The target is a PadR-like family transcriptional regulator from Heyndrickxia coagulans, possibly a single domain of it. Its site is mostly helical. One stretch, from E20 to E39, mixes acidic and polar side chains with the nonpolar L23, P24 and L30, while a second presents I86 among the basic K83, R87 and R90.

Target sequence: MLYKDIFALKVYFIQYIPEEKILPLFQDQLDQREQKLSELKSRYQLIFAQREEKMGLVADELGHYLVLTKAISREESYVDWLKKSIRFIRQKR

The binder is a 113-residue nanobody, numbered sequentially rather than by an antibody convention.

Starting sequence: DVQLQASGGGSVQAGGSLRLSCVASQNIDDFDNMGWYRQVPGSQRERVALIWDDNTDYAGSVEGRFTISRDNAKNSIYLQMNNLKPEDSAVYYCRAYDGDTYWGQGTQVTVSS

The two are predicted to dock like this:
């Protein structure tokens, strides 16, 4: 991955990370992704909750809706993967 | 269903100490890890300390001054905070993780110069 994904680089080279630092590494990233996901969901509720029920989305609102829902979906997948990875790391014991 | 109750916050002058407690409604052996986090208004919540099995990990800004500990008989974790600085002022949260994340209510820590 490019310079913007430092976590992926650390995971790719995980054999160089002290064993006792691996869980904190994953837990910290999960914390960051959960916080980002919460922020995105709060923005979704603020902007779109009423509009989805009663009004059609106009063109500029549709673009914002699609981008925001894509971002939410991406963060949800990342959170899910991190949770599974933490479970896998714990079970290797 | 999981309840975490944090307590022990308060006001203290710089250089002082406080001890935070967090009591869980269930056996804390059932969690993969637990920790203490803090948040200043307008900022993201940050991890202060993590405890799992016989291991601990600390944020660099508190290492050497803060100690996380566990008492399984009381279903509790603690954060002993020594040599407190004004920068440590925040709302402190207890967190447990078992595949899902559970947060306690915050307890305010205020450190004055």
């Amino acid at each position: 991955m490019l310079y913007k994904d430092i976590f992926a680089l650390k995971v790719y080279f995980i054999q160089y990370i002290p064993e006792e630092k691996i869980l904190p590494l994953f837990q910290d990233q999960l914390d960051q992704r959960e916080q980002k996901l919460s922020e995105l969901k709060s923005r979704y509720q603020l902007i779109f909750a009423q509009r989805e029920e009663k009004m059609g989305l106009v063109a500029d609102e549709l673009g914002h809706y699609l981008v925001l829902t894509k971002a939410i979906s991406r963060e949800e997948s990342y959170v899910d993967w991190l949770k599974k990875s933490i479970r896998f790391i714990r079970q290797k014991r | 269903d999981v309840q975490l109750q944090a307590s022990g916050g308060g006001s203290v002058q710089a250089g002082g100490s406080l001890r935070l407690s967090c009591v869980a409604s269930q056996n804390i052996d059932d969690f993969d890890n637990m920790g203490w986090y803090r948040q200043v208004p307008g900022s993201q919540r940050e991890r202060v300390a993590l405890i799992w099995d016989d291991n601990t990990d600390y944020a660099g800004s508190v290492e050497g001054r803060f100690t996380i500990s566990r008492d399984n008989a009381k279903n509790s974790i603690y954060l002993q905070m020594n040599n407190l600085k004004p920068e440590d002022s925040a709302v402190y949260y207890c967190r447990a993780y078992d595949g899902d994340t559970y947060w306690g209510q915050g307890t305010q820590v205020t450190v004055s110069s």

All structures and binding outcomes here are computer predictions, not measurements. Each variant is compared with its parent, the best design up to that point.

## Variant 1

Owing to F31I+D57Y, the complex is predicted to weaken sharply. In the parent, binder F31 in CDR1 has no steady target contact, while D57 in CDR2 forms a salt bridge with target K21 and rests against P24. Tyrosine cannot supply that charge, but the variant has no reliable placement from which to judge either substitution.

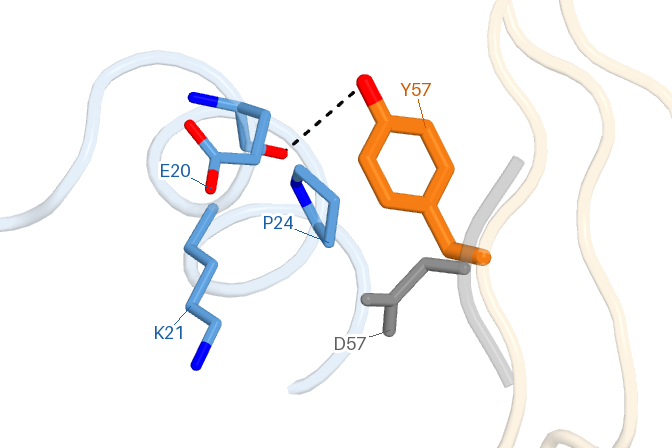
D57Y is shown near target E20, K21 and P24, with the old side chain gray, the new one orange and target residues blue. Only one of the repeated predictions is pictured each time, with dashes for its possible hydrogen bonds; only those that persist from model to model count as bonds in the text.

## Variant 2

Predicted binding after D32W+N33T is worse than the parent's. In CDR1, D32 only grazes target R90, whereas tryptophan lies against I86, R87 and R90. Threonine keeps N33's hydrogen bond to target Q27 and also reaches L23. The added contacts do not explain the loss, although removing an acid beside arginines may be costly.

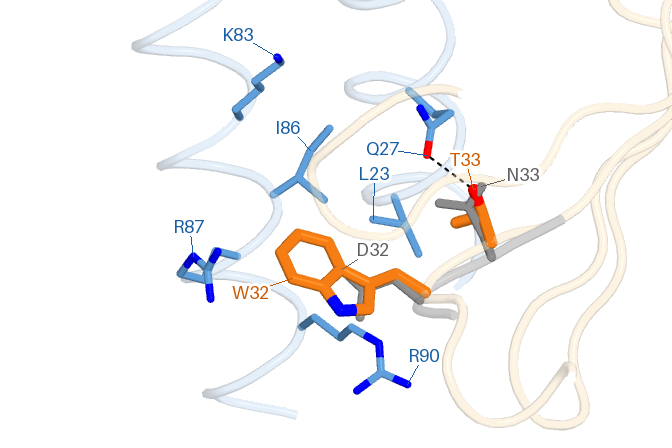
D32W+N33T is shown with target L23, Q27, K83, I86, R87 and R90.

## Variant 3

For D32K+W52Y, the computed verdict is strongly unfavorable, and the binding arrangement is uncertain. Lysine brings positive charge to a position near target R90, where repulsion is plausible. Tyrosine shrinks the CDR2 ring that covers target E20, L23 and P24 in the parent.

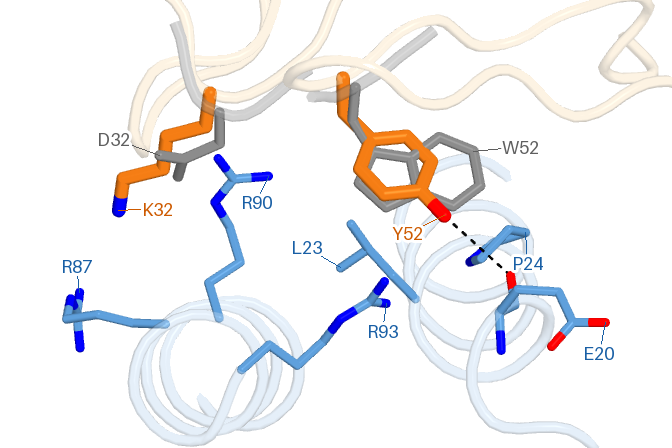
D32K+W52Y is shown with target E20, L23, P24, R87, R90 and R93.

## Variant 4

Following D57L+R95L+G99D, the target is expected to be bound far less well. No dependable structure emerges. The leucines remove the charges behind two salt bridges, binder D57 to target K21 and CDR3 R95 to target D31. Those losses could mask any effect at G99, which only brushes target K83 in the parent.

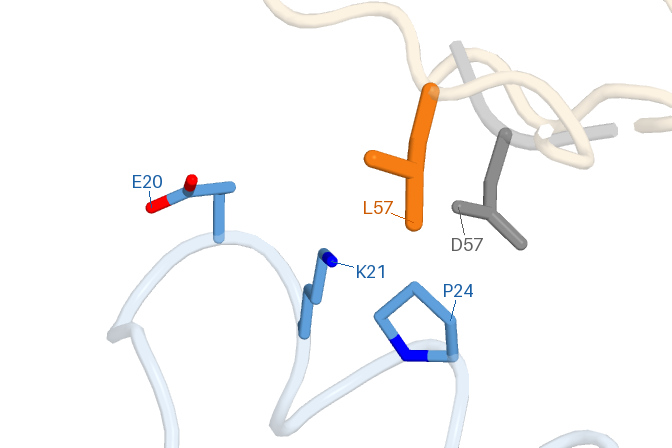
D57L is shown with target E20, K21 and P24.

## Variant 5

N33I+L50Y+Y97A is predicted to be detrimental. Isoleucine trades the hydrogen bond to target Q27 for packing against L23 and Q27. In CDR2, tyrosine keeps L50's contacts with target P24 and Q27 and adds hydrogen bonds to D28 and D31. In CDR3, alanine gives up Y97's contact with target L30. The lost hydrogen bond and aromatic cover may outweigh the gains.

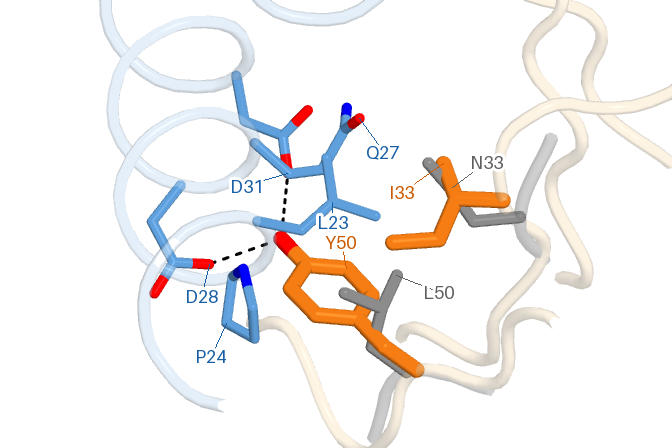
N33I+L50Y is shown with target L23, P24, Q27, D28 and D31.

## Variant 6

With D29S+W52Y+T101Y, the predicted complex stays about as strong as before, and the parent is retained. Binder position 29 has no steady contact either way. Y52 still covers target L23 and P24 and hydrogen bonds to the E20 backbone. In CDR3, Y101 exchanges threonine's hydrogen bond to target E34 for bonds to Q27 and D31 and packing along L30, D31 and E34. Binder R95 loses its contacts with target Q27 and D31, so gains and losses may cancel.

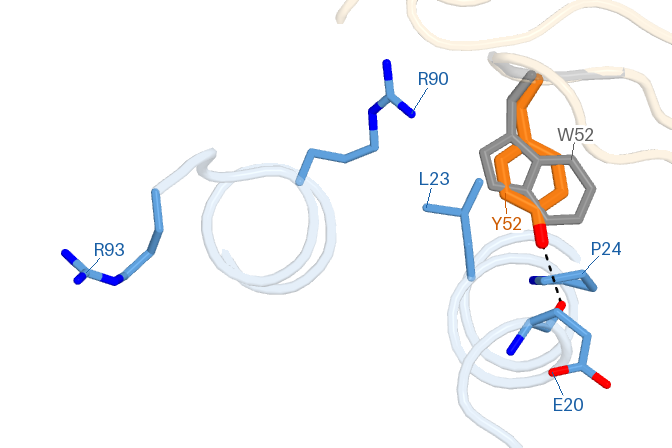
W52Y is shown with target E20, L23, P24, R90 and R93.

## Variant 7

Modelled binding after L50R+Y97G+G99S is far worse, with no trustworthy pose. Arginine puts a long, charged side chain where leucine fits against target P24 and Q27, and glycine removes the ring touching target L30. Either could matter more than the change at the lightly engaged position 99.

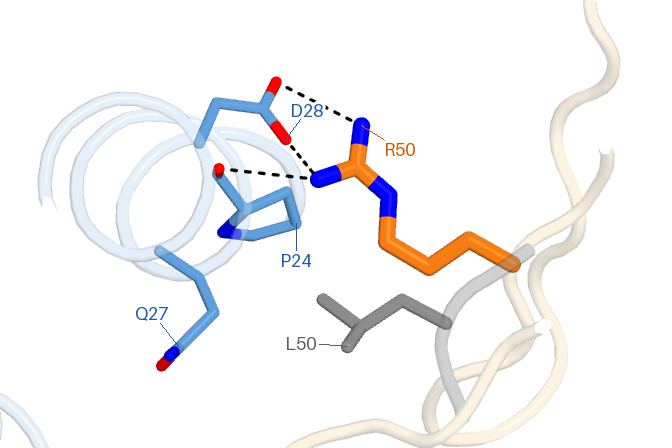
L50R is shown with target P24, Q27 and D28.

## Variant 8

The prediction for G99E+T101N is favorable, and this variant becomes the parent. Where glycine merely brushed target K83, E99 makes a backbone hydrogen bond to it and a salt bridge with R87. N101 preserves the hydrogen bond to target E34, and binder D32 gains a backbone hydrogen bond to target R90. An acid facing this basic patch is the likeliest source of the gain, though it is not tested alone.

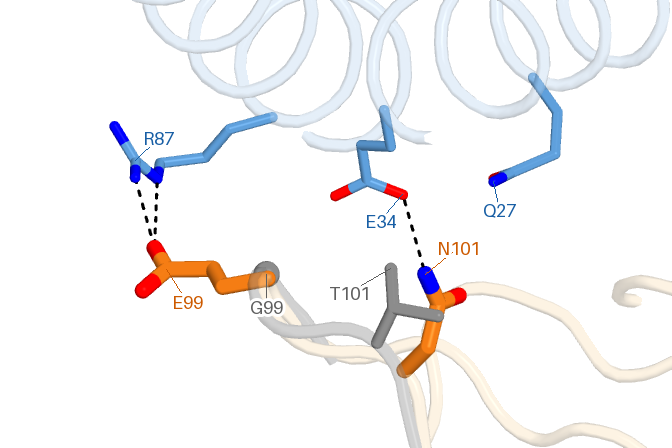
G99E+T101N is shown with target Q27, E34 and R87.

## Variant 9

Following D29S+E99D+N101Y, the target is expected to be bound better, and all three substitutions carry forward. S29 remains out of steady contact, and the shorter D99 keeps both links to target K83 and R87. Y101 replaces the hydrogen bond to target E34 with packing against L30 and E34, while hydrogen bonding to Q27 and to the side chain and backbone of D31. Tyrosine's combination of ring and hydroxyl appears to suit this mixed surface, although in the different context of variant 6 it accompanied no net gain.

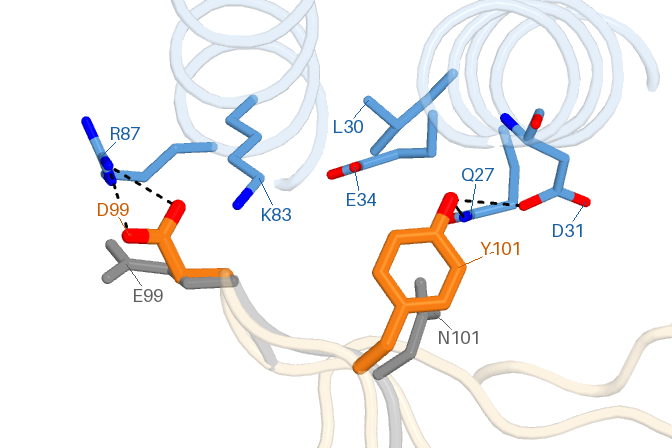
E99D+N101Y is shown with target Q27, L30, D31, E34, K83 and R87.

## Variant 10

W52E+D53E+Y101W is predicted to be highly detrimental, and the complex cannot be modelled reliably. E52 replaces an aromatic ring with an acid near target E20. E53 lengthens the CDR2 side chain that pairs with target R90, and W101 is bulkier than tyrosine and lacks its hydroxyl. Their separate effects are unresolved.

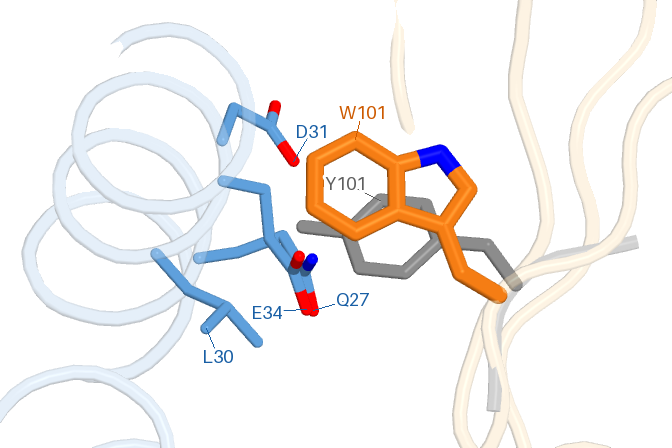
Y101W is laid onto the parent's pose, with target Q27, L30, D31 and E34.

## Variant 11

Owing to D57Y+R95I+D99P, the modelled complex weakens greatly. Y57 still meets target P24 but loses the salt bridge to K21, and P99 loses the R87 salt bridge and the K83 hydrogen bond. Binder R95, by now only grazing target Q27, gives way to an isoleucine with no steady contact. New contacts from framework R47 apparently cannot offset two broken ion pairs.

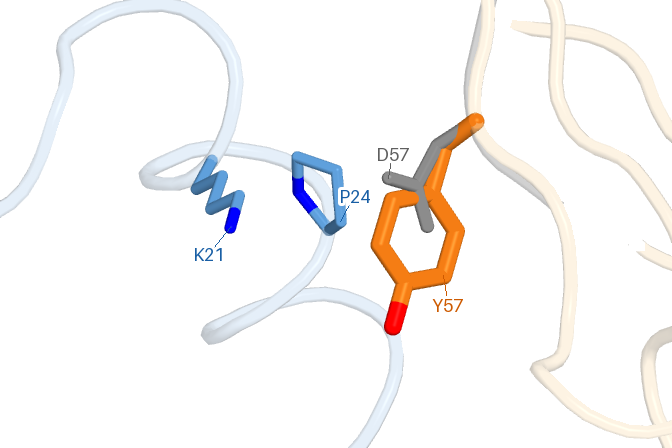
D57Y is shown with target K21 and P24.

## Variant 12

Predicted binding after W52H+D53Q+D57Q falls far below the parent's, and no clear pose results. Histidine offers less surface for target L23 and P24. The glutamines are polar but neutral, so they cannot reproduce CDR2's salt bridges to target R90 and K21.

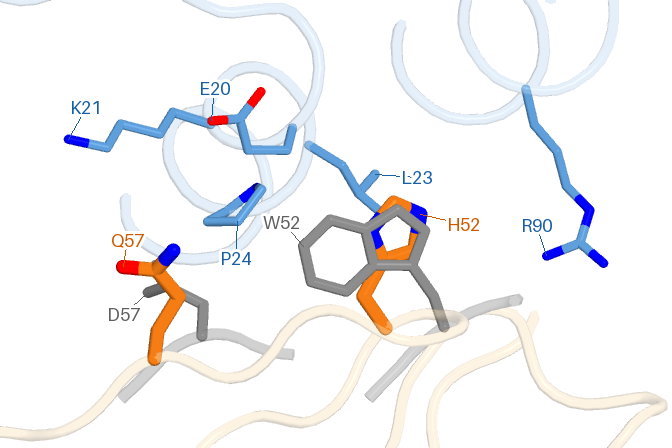
W52H+D57Q is shown with target E20, K21, L23, P24 and R90.

## Variant 13

The computed call on N33H+R95E+Y97H is strongly unfavorable, with the binder's placement unresolved. H33 alters a hydrogen-bonding partner of target Q27, and H97 shrinks a ring that now spans target Q27, L30 and I86. E95 reverses a charge near target D31, which could cause repulsion.

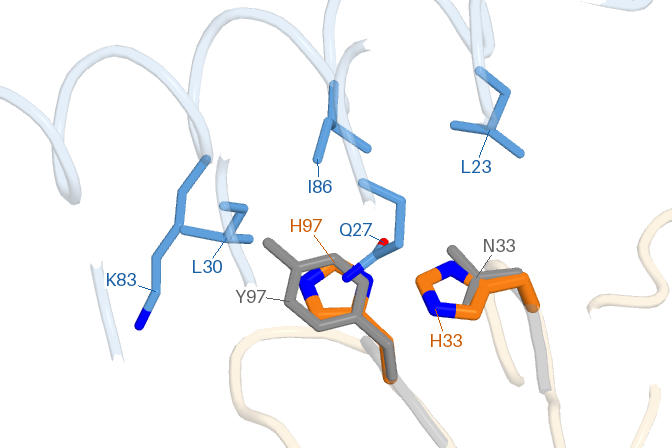
N33H+Y97H is laid onto the parent's pose, with target L23, Q27, L30, K83 and I86.

## Variant 14

Following D53Y+D57Y+R95K, the target is expected to be bound much more weakly. No credible arrangement is found. Lysine conserves the charge at binder position 95, so the more probable cause is that the tyrosines remove the acids paired with target R90 and K21.

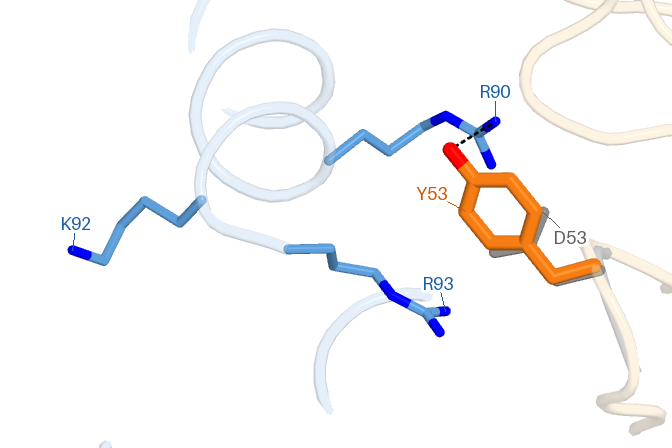
D53Y is shown with target R90, K92 and R93.

## Variant 15

D99G+Y101I is predicted to harm binding severely. Glycine gives up the R87 salt bridge and K83 hydrogen bond on the target. Isoleucine still touches target L30 and E34 but cannot make tyrosine's hydrogen bonds to Q27 and D31. Binder R95 and D100 regain salt bridges to target D31 and K83, apparently without making up the difference.

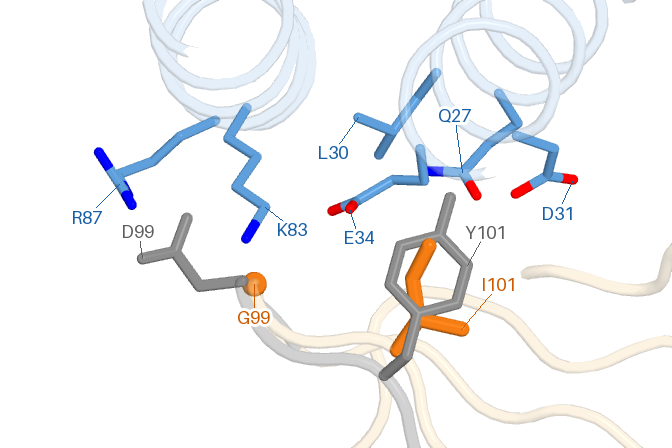
D99G+Y101I is shown with target Q27, L30, D31, E34, K83 and R87.

## Variant 16

With W52Y+D99G+Y101F, the predicted complex weakens greatly. Y52 behaves as in variant 6, and G99 keeps the backbone bond to target K83 but loses R87. F101 lies against target L30, D31 and E34 without hydrogen bonding, and binder R47 loses its salt bridge to target D28. Packing alone seems insufficient to replace these polar links.

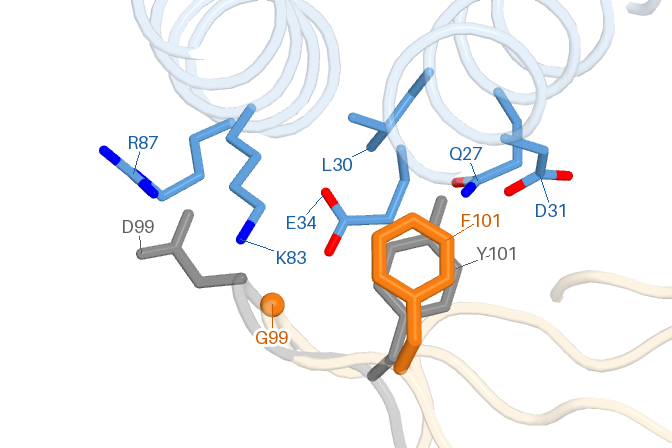
D99G+Y101F is shown with target Q27, L30, D31, E34, K83 and R87.

## Variant 17

Modelled binding after F31L+D57M is far worse than the parent's. Binder L31 just reaches target K92, while M57 keeps the P24 contact but loses the salt bridge to target K21. Every variant that replaces D57 fares much worse, which points to its charge, although it never changes alone.

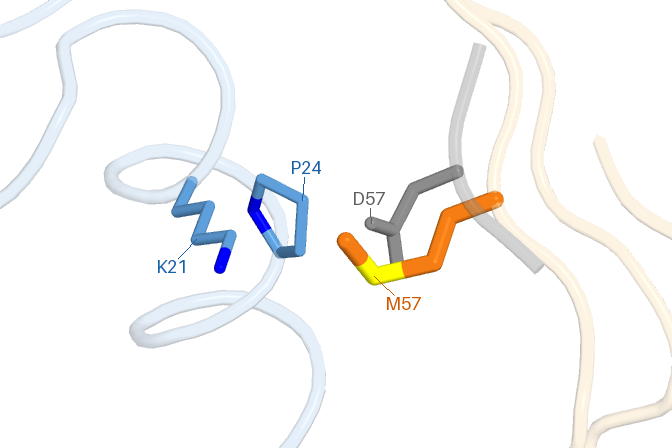
D57M is shown with target K21 and P24.

## The resulting design

The best design is variant 9, which differs from the start by D29S+G99D+T101Y. It is predicted to bind better than the start, with moderate confidence in the modelled interface.

Final sequence: DVQLQASGGGSVQAGGSLRLSCVASQNISDFDNMGWYRQVPGSQRERVALIWDDNTDYAGSVEGRFTISRDNAKNSIYLQMNNLKPEDSAVYYCRAYDDDYYWGQGTQVTVSS

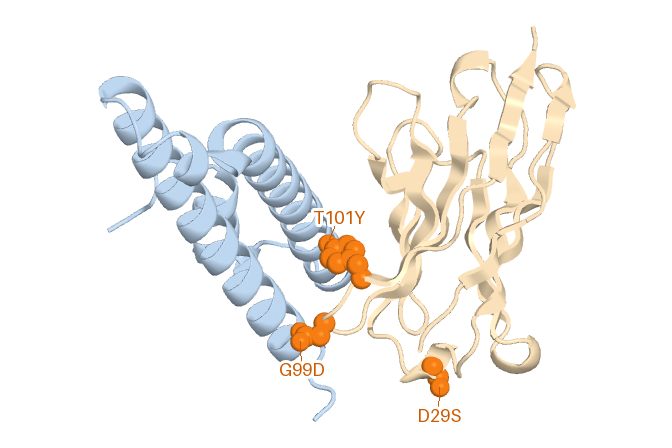
The final complex is shown with the target pale blue, the binder pale orange and side chains that differ from the start as orange spheres.

The predictions favor binder acids facing the target's basic residues: D57 for K21, D53 for R90, and aspartate or glutamate at 99 for R87. Between them, they favor binder L50 and a large aromatic at 52 over target P24, Y97 against target L30 and I86, and Y101 hydrogen bonding to target Q27 and D31. Binder N33, Y37 and R47 add polar links to target Q27, D31 and D28, respectively.

They disfavor neutralizing those acids, shrinking the ring at binder position 97, or replacing Y101 with a purely hydrophobic side chain. Binder R95 is also safer left alone, despite its slight final contact. Because substitutions always come in groups, these preferences are inferences, but added packing repeatedly fails to improve predicted binding when charged or hydrogen-bonding groups are given up for it.